The target is a bacterial protein containing a transcriptional coactivator p15 (PC4) C-terminal domain. The site spans several strands and their neighbouring loops, with the N-terminal segment at one edge and a helix at another. The binder is a 120-residue nanobody.

Target sequence: MSDLKYEIKKSIGVIGEGTKGWKKEVNLVSWNERKPKLDIRDWDENHEKMGRGITLSRSEVEELKKLLVAFDPEEMEA

Starting nanobody sequence: EVQLVESGGGLVQPGGSLTLSCAASGFTFSFYWMAWYRQAPGKKRELVAGVDPFGSTDYMDSVKGRFTISRDNAKNSVYLQMNSLRAEDTAVYYCAAMSWIGDESDKAYWGQGTLVTVSS

Co-folded model of the target and the binder:
Amino acid sequence: MSDLKYEIKKSIGVIGEGTKGWKKEVNLVSWNERKPKLDIRDWDENHEKMGRGITLSRSEVEELKKLLVAFDPEEMEA
Amino acid sequence: EVQLVESGGGLVQPGGSLTLSCAASGFTFSFYWMAWYRQAPGKKRELVAGVDPFGSTDYMDSVKGRFTISRDNAKNSVYLQMNSLRAEDTAVYYCAAMSWIGDESDKAYWGQGTLVTVSS
Repeated sequence: MSDLKYEIKKSIGVIGEGTKGWKKEVNLVSWNERKPKLDIRDWDENHEKMGRGITLSRSEVEELKKLLVAFDPEEMEA
Repeated sequence: EVQLVESGGGLVQPGGSLTLSCAASGFTFSFYWMAWYRQAPGKKRELVAGVDPFGSTDYMDSVKGRFTISRDNAKNSVYLQMNSLRAEDTAVYYCAAMSWIGDESDKAYWGQGTLVTVSS
């Protein structure tokens, strides 16, 4: 039985809050004891439960930074 | 190479019960979100229930309290217990799998479907 394993290596920050104490977090996470990657997903208050999310390599983080620097969140307004 | 094989569908009267099974192969089952979808004729496929790699479940509102999803990682299988069946539950039911980590472009894997007919 090979269970999916994870460890939060570093807490980067919270980028949003949901209901019932869930938060959308950015963390450095090691999946299955592999090299840590940047991970974005919802977590419950005690980090016991998580939602499905996205994990990003170093190069993907570098490209996302460039894109977000250029993006004006006001473009999301109706 | 990836296979999801559903079984357990059939004809049942309203108020009856069925258990659907899905046997999976070709991927590391315990790393995947597993789900049941259904599609009735002329309608879009809809998510019925899902279970994540850690055992946490979620259900569409109309099946809560009647349907139970479960998984057995040792047998690479996911199940849907369907109780108190209604005519509206008539559909082809599909097993689906999606990677939980999200570190690559993942496509959903789908089974062939098993027909559930609820008719008086």

All structures and effects on binding described here are computed, not measured. Residues are numbered sequentially along each chain, without an antibody numbering scheme. Each variant is made from the running best, initially the starting nanobody.

## Variant 1: F31S

In the binder's CDR1, F31 rests against target L4 and N32, and F31S removes its ring. Predicted affinity is essentially unaltered, and the starting design stays in place.

Serine only grazes those two residues. Binder S30 loses its hydrogen bond to the backbone of target S2, and binder W100 and I101 lose touch with L4. The contacts do not explain why these losses cost so little.

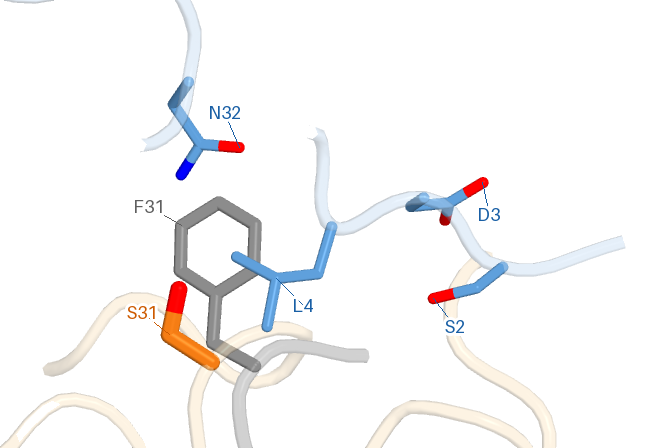
F31S is shown with the old side chain in gray, the new one in orange, and target S2, D3, L4 and N32 in blue. Dashes in these pictures mark polar contacts in a single prediction; some don't hold up in repeat predictions, and the text doesn't count them.

## Variant 2: G102L

G102 in CDR3 forms a backbone-to-backbone hydrogen bond with T55, on a target strand. Evaluating G102L suggests poorer binding, and the mutation is dropped.

The leucine cannot be placed reliably. Pairing two backbones brings the chains close, so the position may depend on glycine's small size or its conformational freedom.

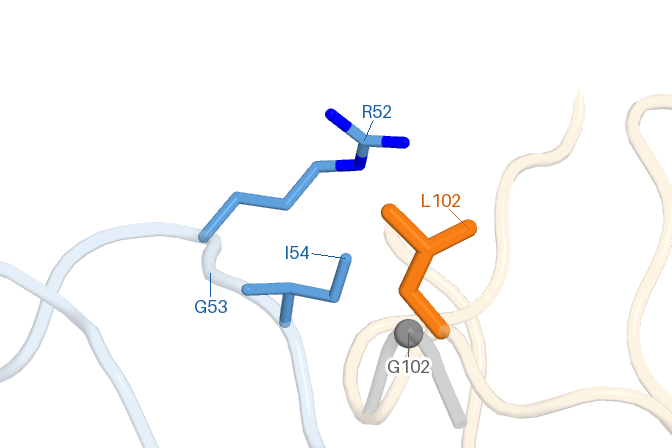
G102L is shown with target R52, G53 and I54.

## Variant 3: P53F

P53 in CDR2 lies against target L4. With P53F, the modelled association seems to deteriorate sharply, so proline stays.

There is no dependable pose from which to read new contacts. Proline is compact and restricts the backbone, and a large aromatic replacement could both reshape the loop and crowd L4.

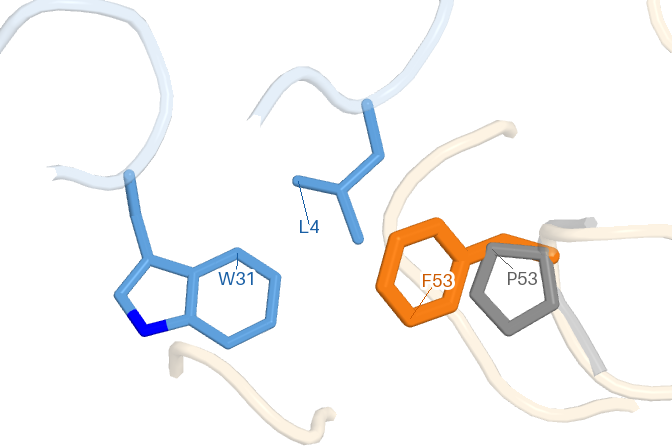
P53F is laid onto the earlier design's pose, beside target L4 and W31.

## Variant 4: F54I

F54 in CDR2 contacts a hydrophobic group of target residues, L4, Y6 and M50. Variant F54I has lower predicted affinity than the running best and is set aside.

The position of the isoleucine is uncertain. Hydrophobicity alone appears insufficient, perhaps because a short, branched side chain cannot span this patch as a flat ring does.

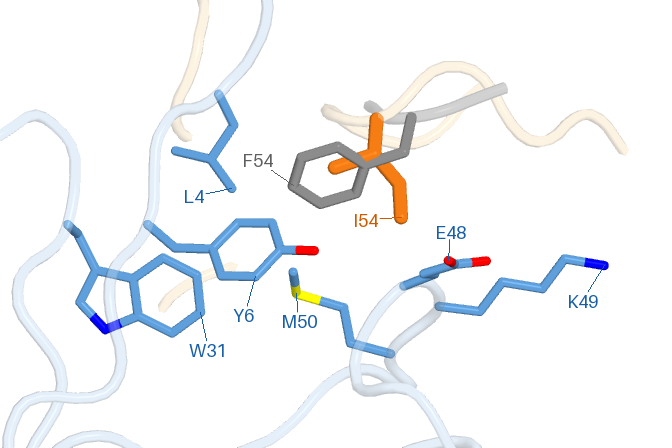
F54I is shown among target L4, Y6, W31, E48, K49 and M50.

## Variant 5: W100F

W100 in CDR3 lies across target L4, W31, M50, G51 and R52, and W100F shrinks its ring system. Against the target, this form is predicted to perform on a par with the running best, which keeps its tryptophan.

Phenylalanine retains the contacts with target M50, G51 and R52, and its backbone hydrogen-bonds to R41, but it no longer reaches target L4 or W31. A single ring against the M50–R52 loop may supply most of what this position needs.

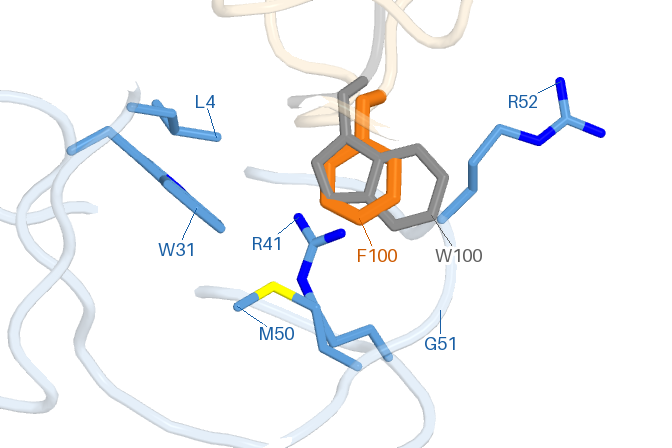
W100F is shown with target L4, W31, R41, M50, G51 and R52.

## Variant 6: I101Y

The side chain of I101 in CDR3 nestles against target L4, W31 and T55, while its backbone hydrogen-bonds to target R41. Predicted affinity for I101Y is compromised, and isoleucine is retained.

No trustworthy placement emerges for tyrosine. Its longer, polar-tipped ring probably fits poorly in a space that suits a compact aliphatic group.

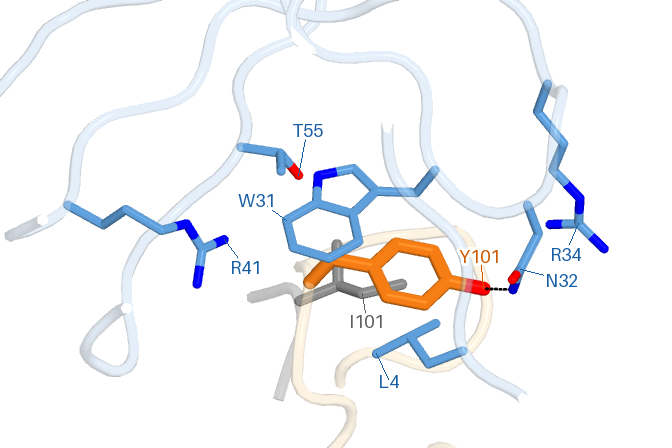
I101Y is shown with target L4, W31, N32, R34, R41 and T55.

## Variant 7: P53I

P53I puts an aliphatic side chain where the CDR2 proline meets target L4. The calculation suggests much poorer binding, and the running best is unchanged.

The new contacts cannot be assigned with confidence. Since isoleucine and phenylalanine are both hydrophobic, proline's value more likely lies in its shape or its hold on the backbone.

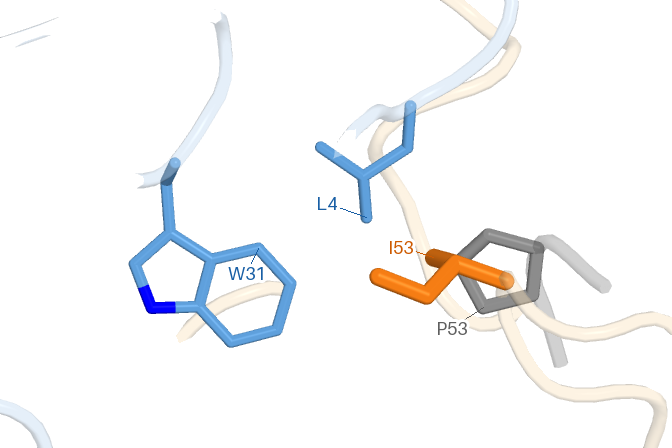
P53I is laid onto the earlier design's pose, next to target L4 and W31.

## Variant 8: W100R

W100R replaces the CDR3 ring that covers target L4, W31 and M50–R52 with a flexible, positively charged chain. With this mutation, the computed association seems to weaken greatly, and it is not kept.

The arginine has no well-defined pose. It would bring charge to a largely nonpolar patch and close to target R52, which may explain why it is not tolerated as phenylalanine is.

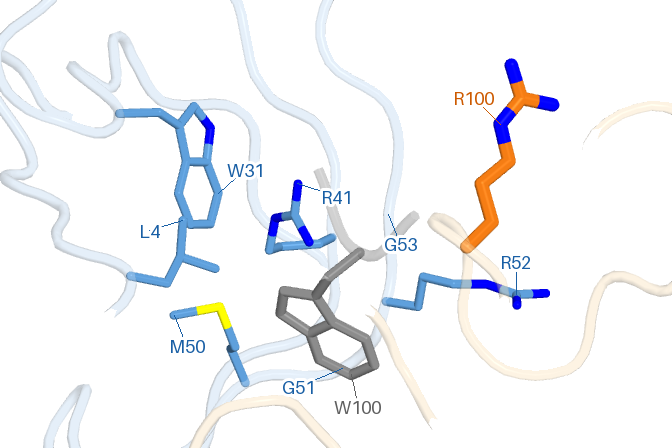
W100R is laid onto the earlier design's pose, with target L4, W31, R41 and M50 through G53.

## Variant 9: A108D

A108 in CDR3 makes no consistent contact with the target, and A108D gives it a negative charge. This variant has higher predicted affinity than the running best and takes its place.

Aspartate makes no consistent contact either. The one new feature is that binder E104 now sits near target E60, a pairing of like charges that should not help. An effect on the shape of CDR3 is possible, but the contacts do not account for the gain.

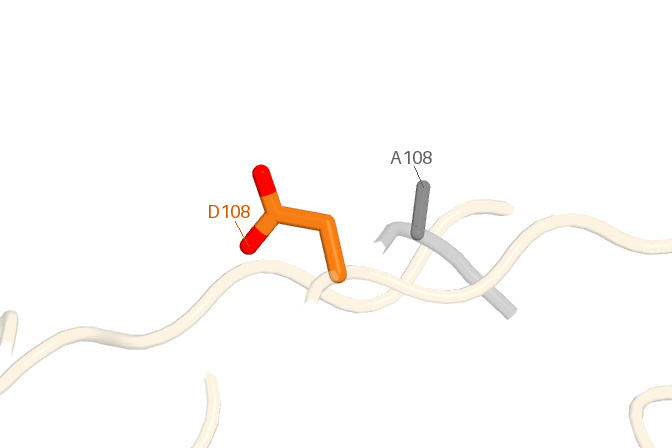
A108D is shown with no target residue close enough to be drawn.

## Variant 10: F31W

On the A108D background, F31W enlarges the CDR1 ring that touches target L4 and N32. This form is predicted to perform better against the target, so the running best becomes F31W/A108D.

Binder W31 keeps both contacts and adds a hydrogen bond to the backbone of target S2. Tryptophan combines a broad surface with a hydrogen-bond donor, which may be why it helps where exchanging phenylalanine for serine makes little difference.

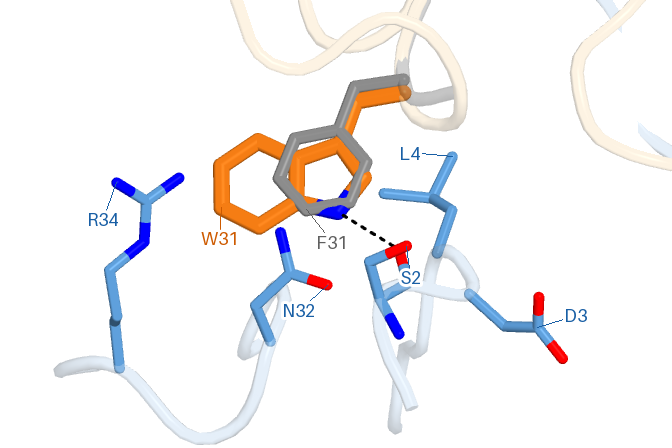
F31W is shown with target S2, D3, L4, N32 and R34.

## Variant 11: I101Y on F31W/A108D

In the running best, binder I101 touches target L4, W31 and T55, and its backbone hydrogen-bonds to R41 and to the backbone of T55. Predicted affinity for I101Y is severely compromised here, and the mutation is again dropped.

Tyrosine still contacts target L4 and W31, keeps a backbone hydrogen bond to T55 and bonds to R34, which also gains a salt bridge with binder D103. However, the bond to R41 disappears, as do the backbone pairings of binder W100 with target G53 and binder G102 with target T55. D103 also leaves T55. The larger ring seems to displace CDR3 from the strand, at a cost the new polar contacts do not repay.

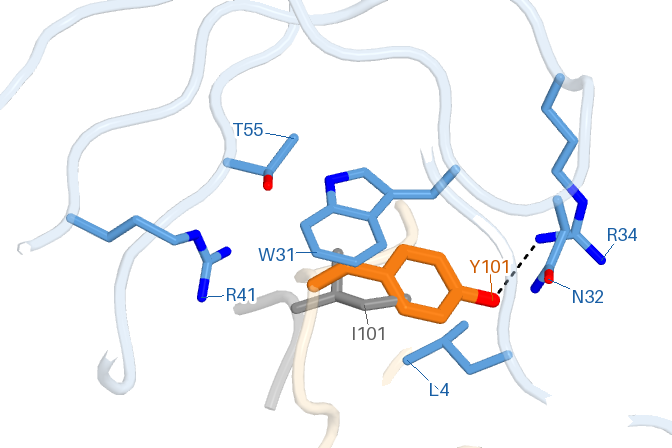
I101Y is shown among target L4, W31, N32, R34, R41 and T55.

## Variant 12: E104P

E104 in CDR3 lies against the like-charged E60 on a target helix, and E104P substitutes a neutral, rigid residue. Modelling suggests far poorer binding, so the running best stands.

Proline only brushes target T55 and E60. Binder D106 gains a salt bridge with target R34, but binder W100 and I101 lose their backbone pairings with target G53 and T55. Proline probably distorts the loop enough to outweigh any relief from charge repulsion.

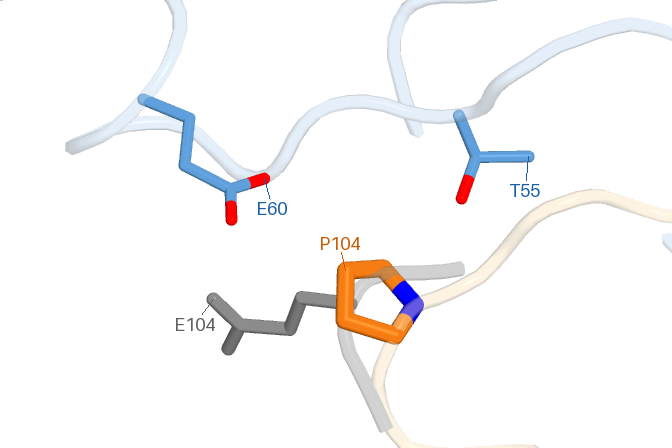
E104P is shown with target T55 and E60.

## Variant 13: F54Y

F54Y adds a hydroxyl to the CDR2 ring seated on target L4, Y6 and M50. With this mutation, the predicted association seems to deteriorate markedly, and phenylalanine stays.

Tyrosine instead lies against target K49 and hydrogen-bonds to the backbone of M50. Binder W31 and W100 also gain interactions with M50, while binder W31, P53 and M98 lose their respective contacts with target N32, L4 and R52. The hydrophobic patch apparently accommodates the hydroxyl poorly, and the binder shifts.

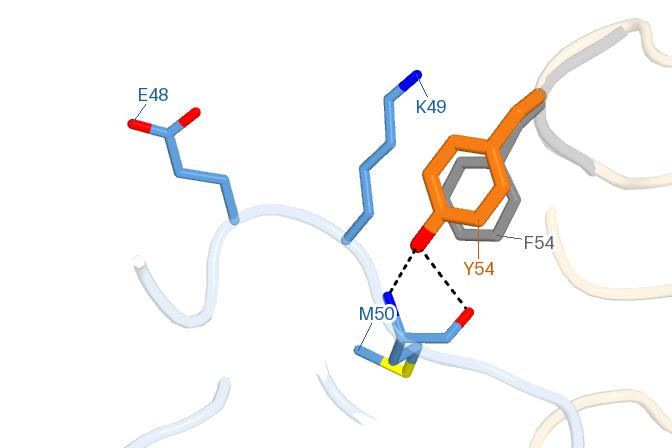
F54Y is shown with target E48, K49 and M50, with the old binder laid onto the new pose.

## Variant 14: G102T

G102T adds a small, branched side chain where the CDR3 glycine pairs with the backbone of target T55. The variant's predicted affinity is far lower than that of the running best, and it is discarded.

Threonine touches T55 but does not make the backbone bond. Binder W100 also loses its backbone bond to target G53, and binder I101 loses those to target R41 and T55. Even a modest side chain appears to pry this stretch away from the strand.

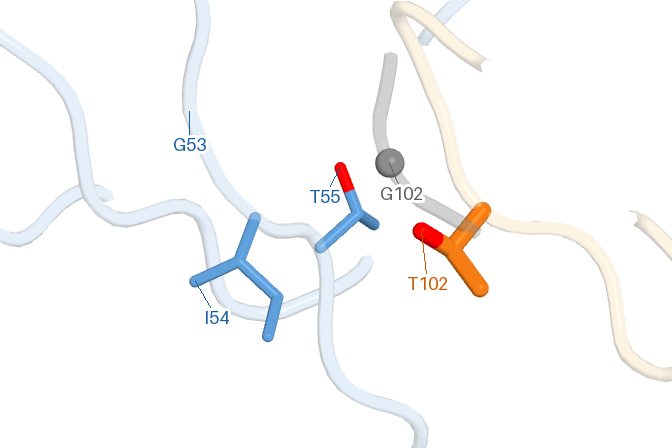
G102T is shown with target G53, I54 and T55.

## Variant 15: G102D

G102D places an acidic residue at the same point of backbone pairing with target T55. Against the target, this form is expected to perform far worse than the running best, so glycine remains.

Aspartate makes only glancing contact with target K37 and T55, and the same backbone bonds vanish as with threonine. The nearby lysine offers no evident rescue. Hydrophobic, polar and charged replacements all fare poorly, which points to a need for glycine itself.

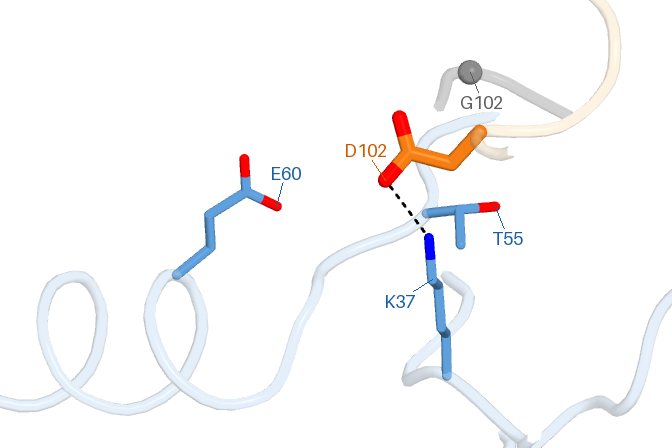
G102D is shown with target K37, T55 and E60, with the old binder laid onto the new pose.

## Variant 16: F54N

F54N exchanges the CDR2 ring on target L4, Y6 and M50 for a small amide. Predicted affinity is heavily compromised, and the mutation is not carried forward.

Like tyrosine, asparagine moves to target K49 and hydrogen-bonds to the backbone of M50. Binder P53 and I101 lose target L4, and binder M98 loses target R52. A hydrogen bond here seems a poor substitute for a nonpolar ring covering the patch.

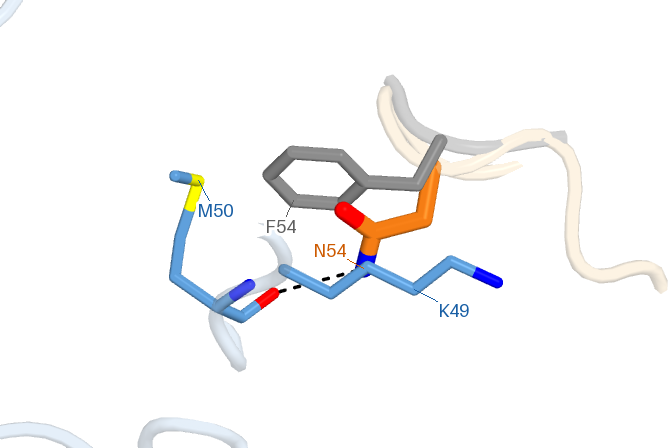
F54N is shown with target K49 and M50, with the old binder laid onto the new pose.

## Variant 17: E104S

E104S replaces the CDR3 glutamate that touches target E60 with a short, neutral side chain. The calculation suggests better binding, and the mutation joins the running best.

Serine hydrogen-bonds to E60, plausibly turning a repulsion into an attraction without the backbone constraint of proline. The backbone bond between binder W100 and target G53 is lost, so that particular bond appears dispensable.

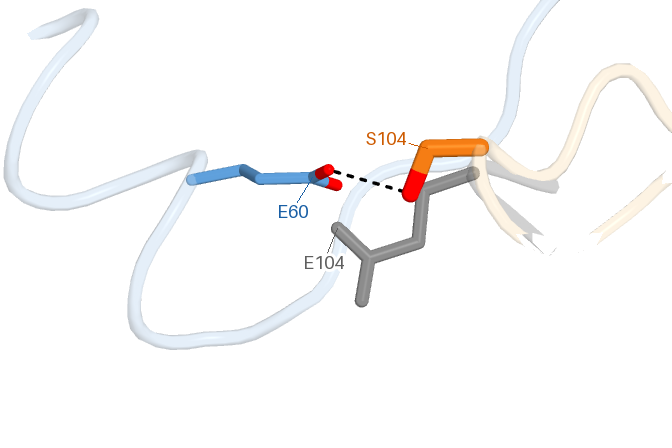
E104S is shown with target E60.

## The resulting design

The best design overall is F31W/E104S/A108D. It is predicted to bind far better than the starting nanobody, and its interface is modelled with confidence.

Final nanobody sequence: EVQLVESGGGLVQPGGSLTLSCAASGFTFSWYWMAWYRQAPGKKRELVAGVDPFGSTDYMDSVKGRFTISRDNAKNSVYLQMNSLRAEDTAVYYCAAMSWIGDSSDKDYWGQGTLVTVSS

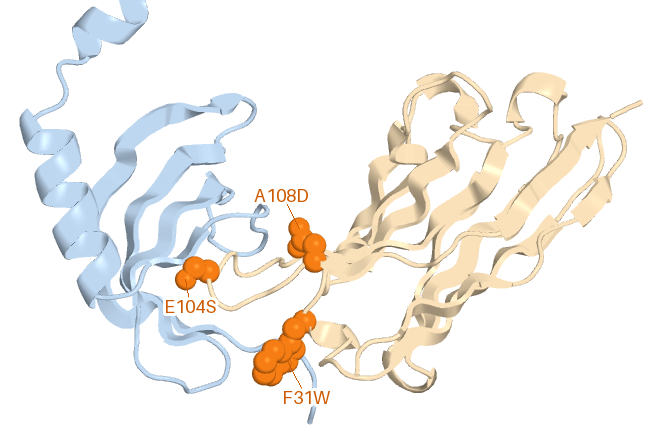
The whole final complex is shown with the target in pale blue, the binder in pale orange, and the side chains changed by F31W/E104S/A108D as orange spheres.

## What this target wants from a binder

The predictions favor a CDR3 that lies close along the target strand, with backbone hydrogen bonds to target R41 and T55. In the binder, that calls for an aromatic residue at 100 (tryptophan or phenylalanine), a compact hydrophobic isoleucine at 101 and glycine at 102. A small, neutral hydrogen-bond donor suits 104, opposite target E60. Aspartate is preferred to alanine at 108, although no direct contact explains why. Binder M98 against target R52 and the salt bridge from binder D103 to target K37 complete this part of the modelled interface, but neither position is varied here.

Around target L4, the predictions favor nonpolar packing from binder P53 and F54, along with tryptophan at binder position 31, which also bonds to the backbone of target S2. They disfavor bulky replacements for the binder's P53, aliphatic or polar substitutes for F54, arginine at 100, tyrosine at 101, a side chain at 102 and proline at 104. Across these variants, a new hydrogen bond or salt bridge is not predicted to pay off when it disrupts the packing on target L4 or the backbone pairing with target T55.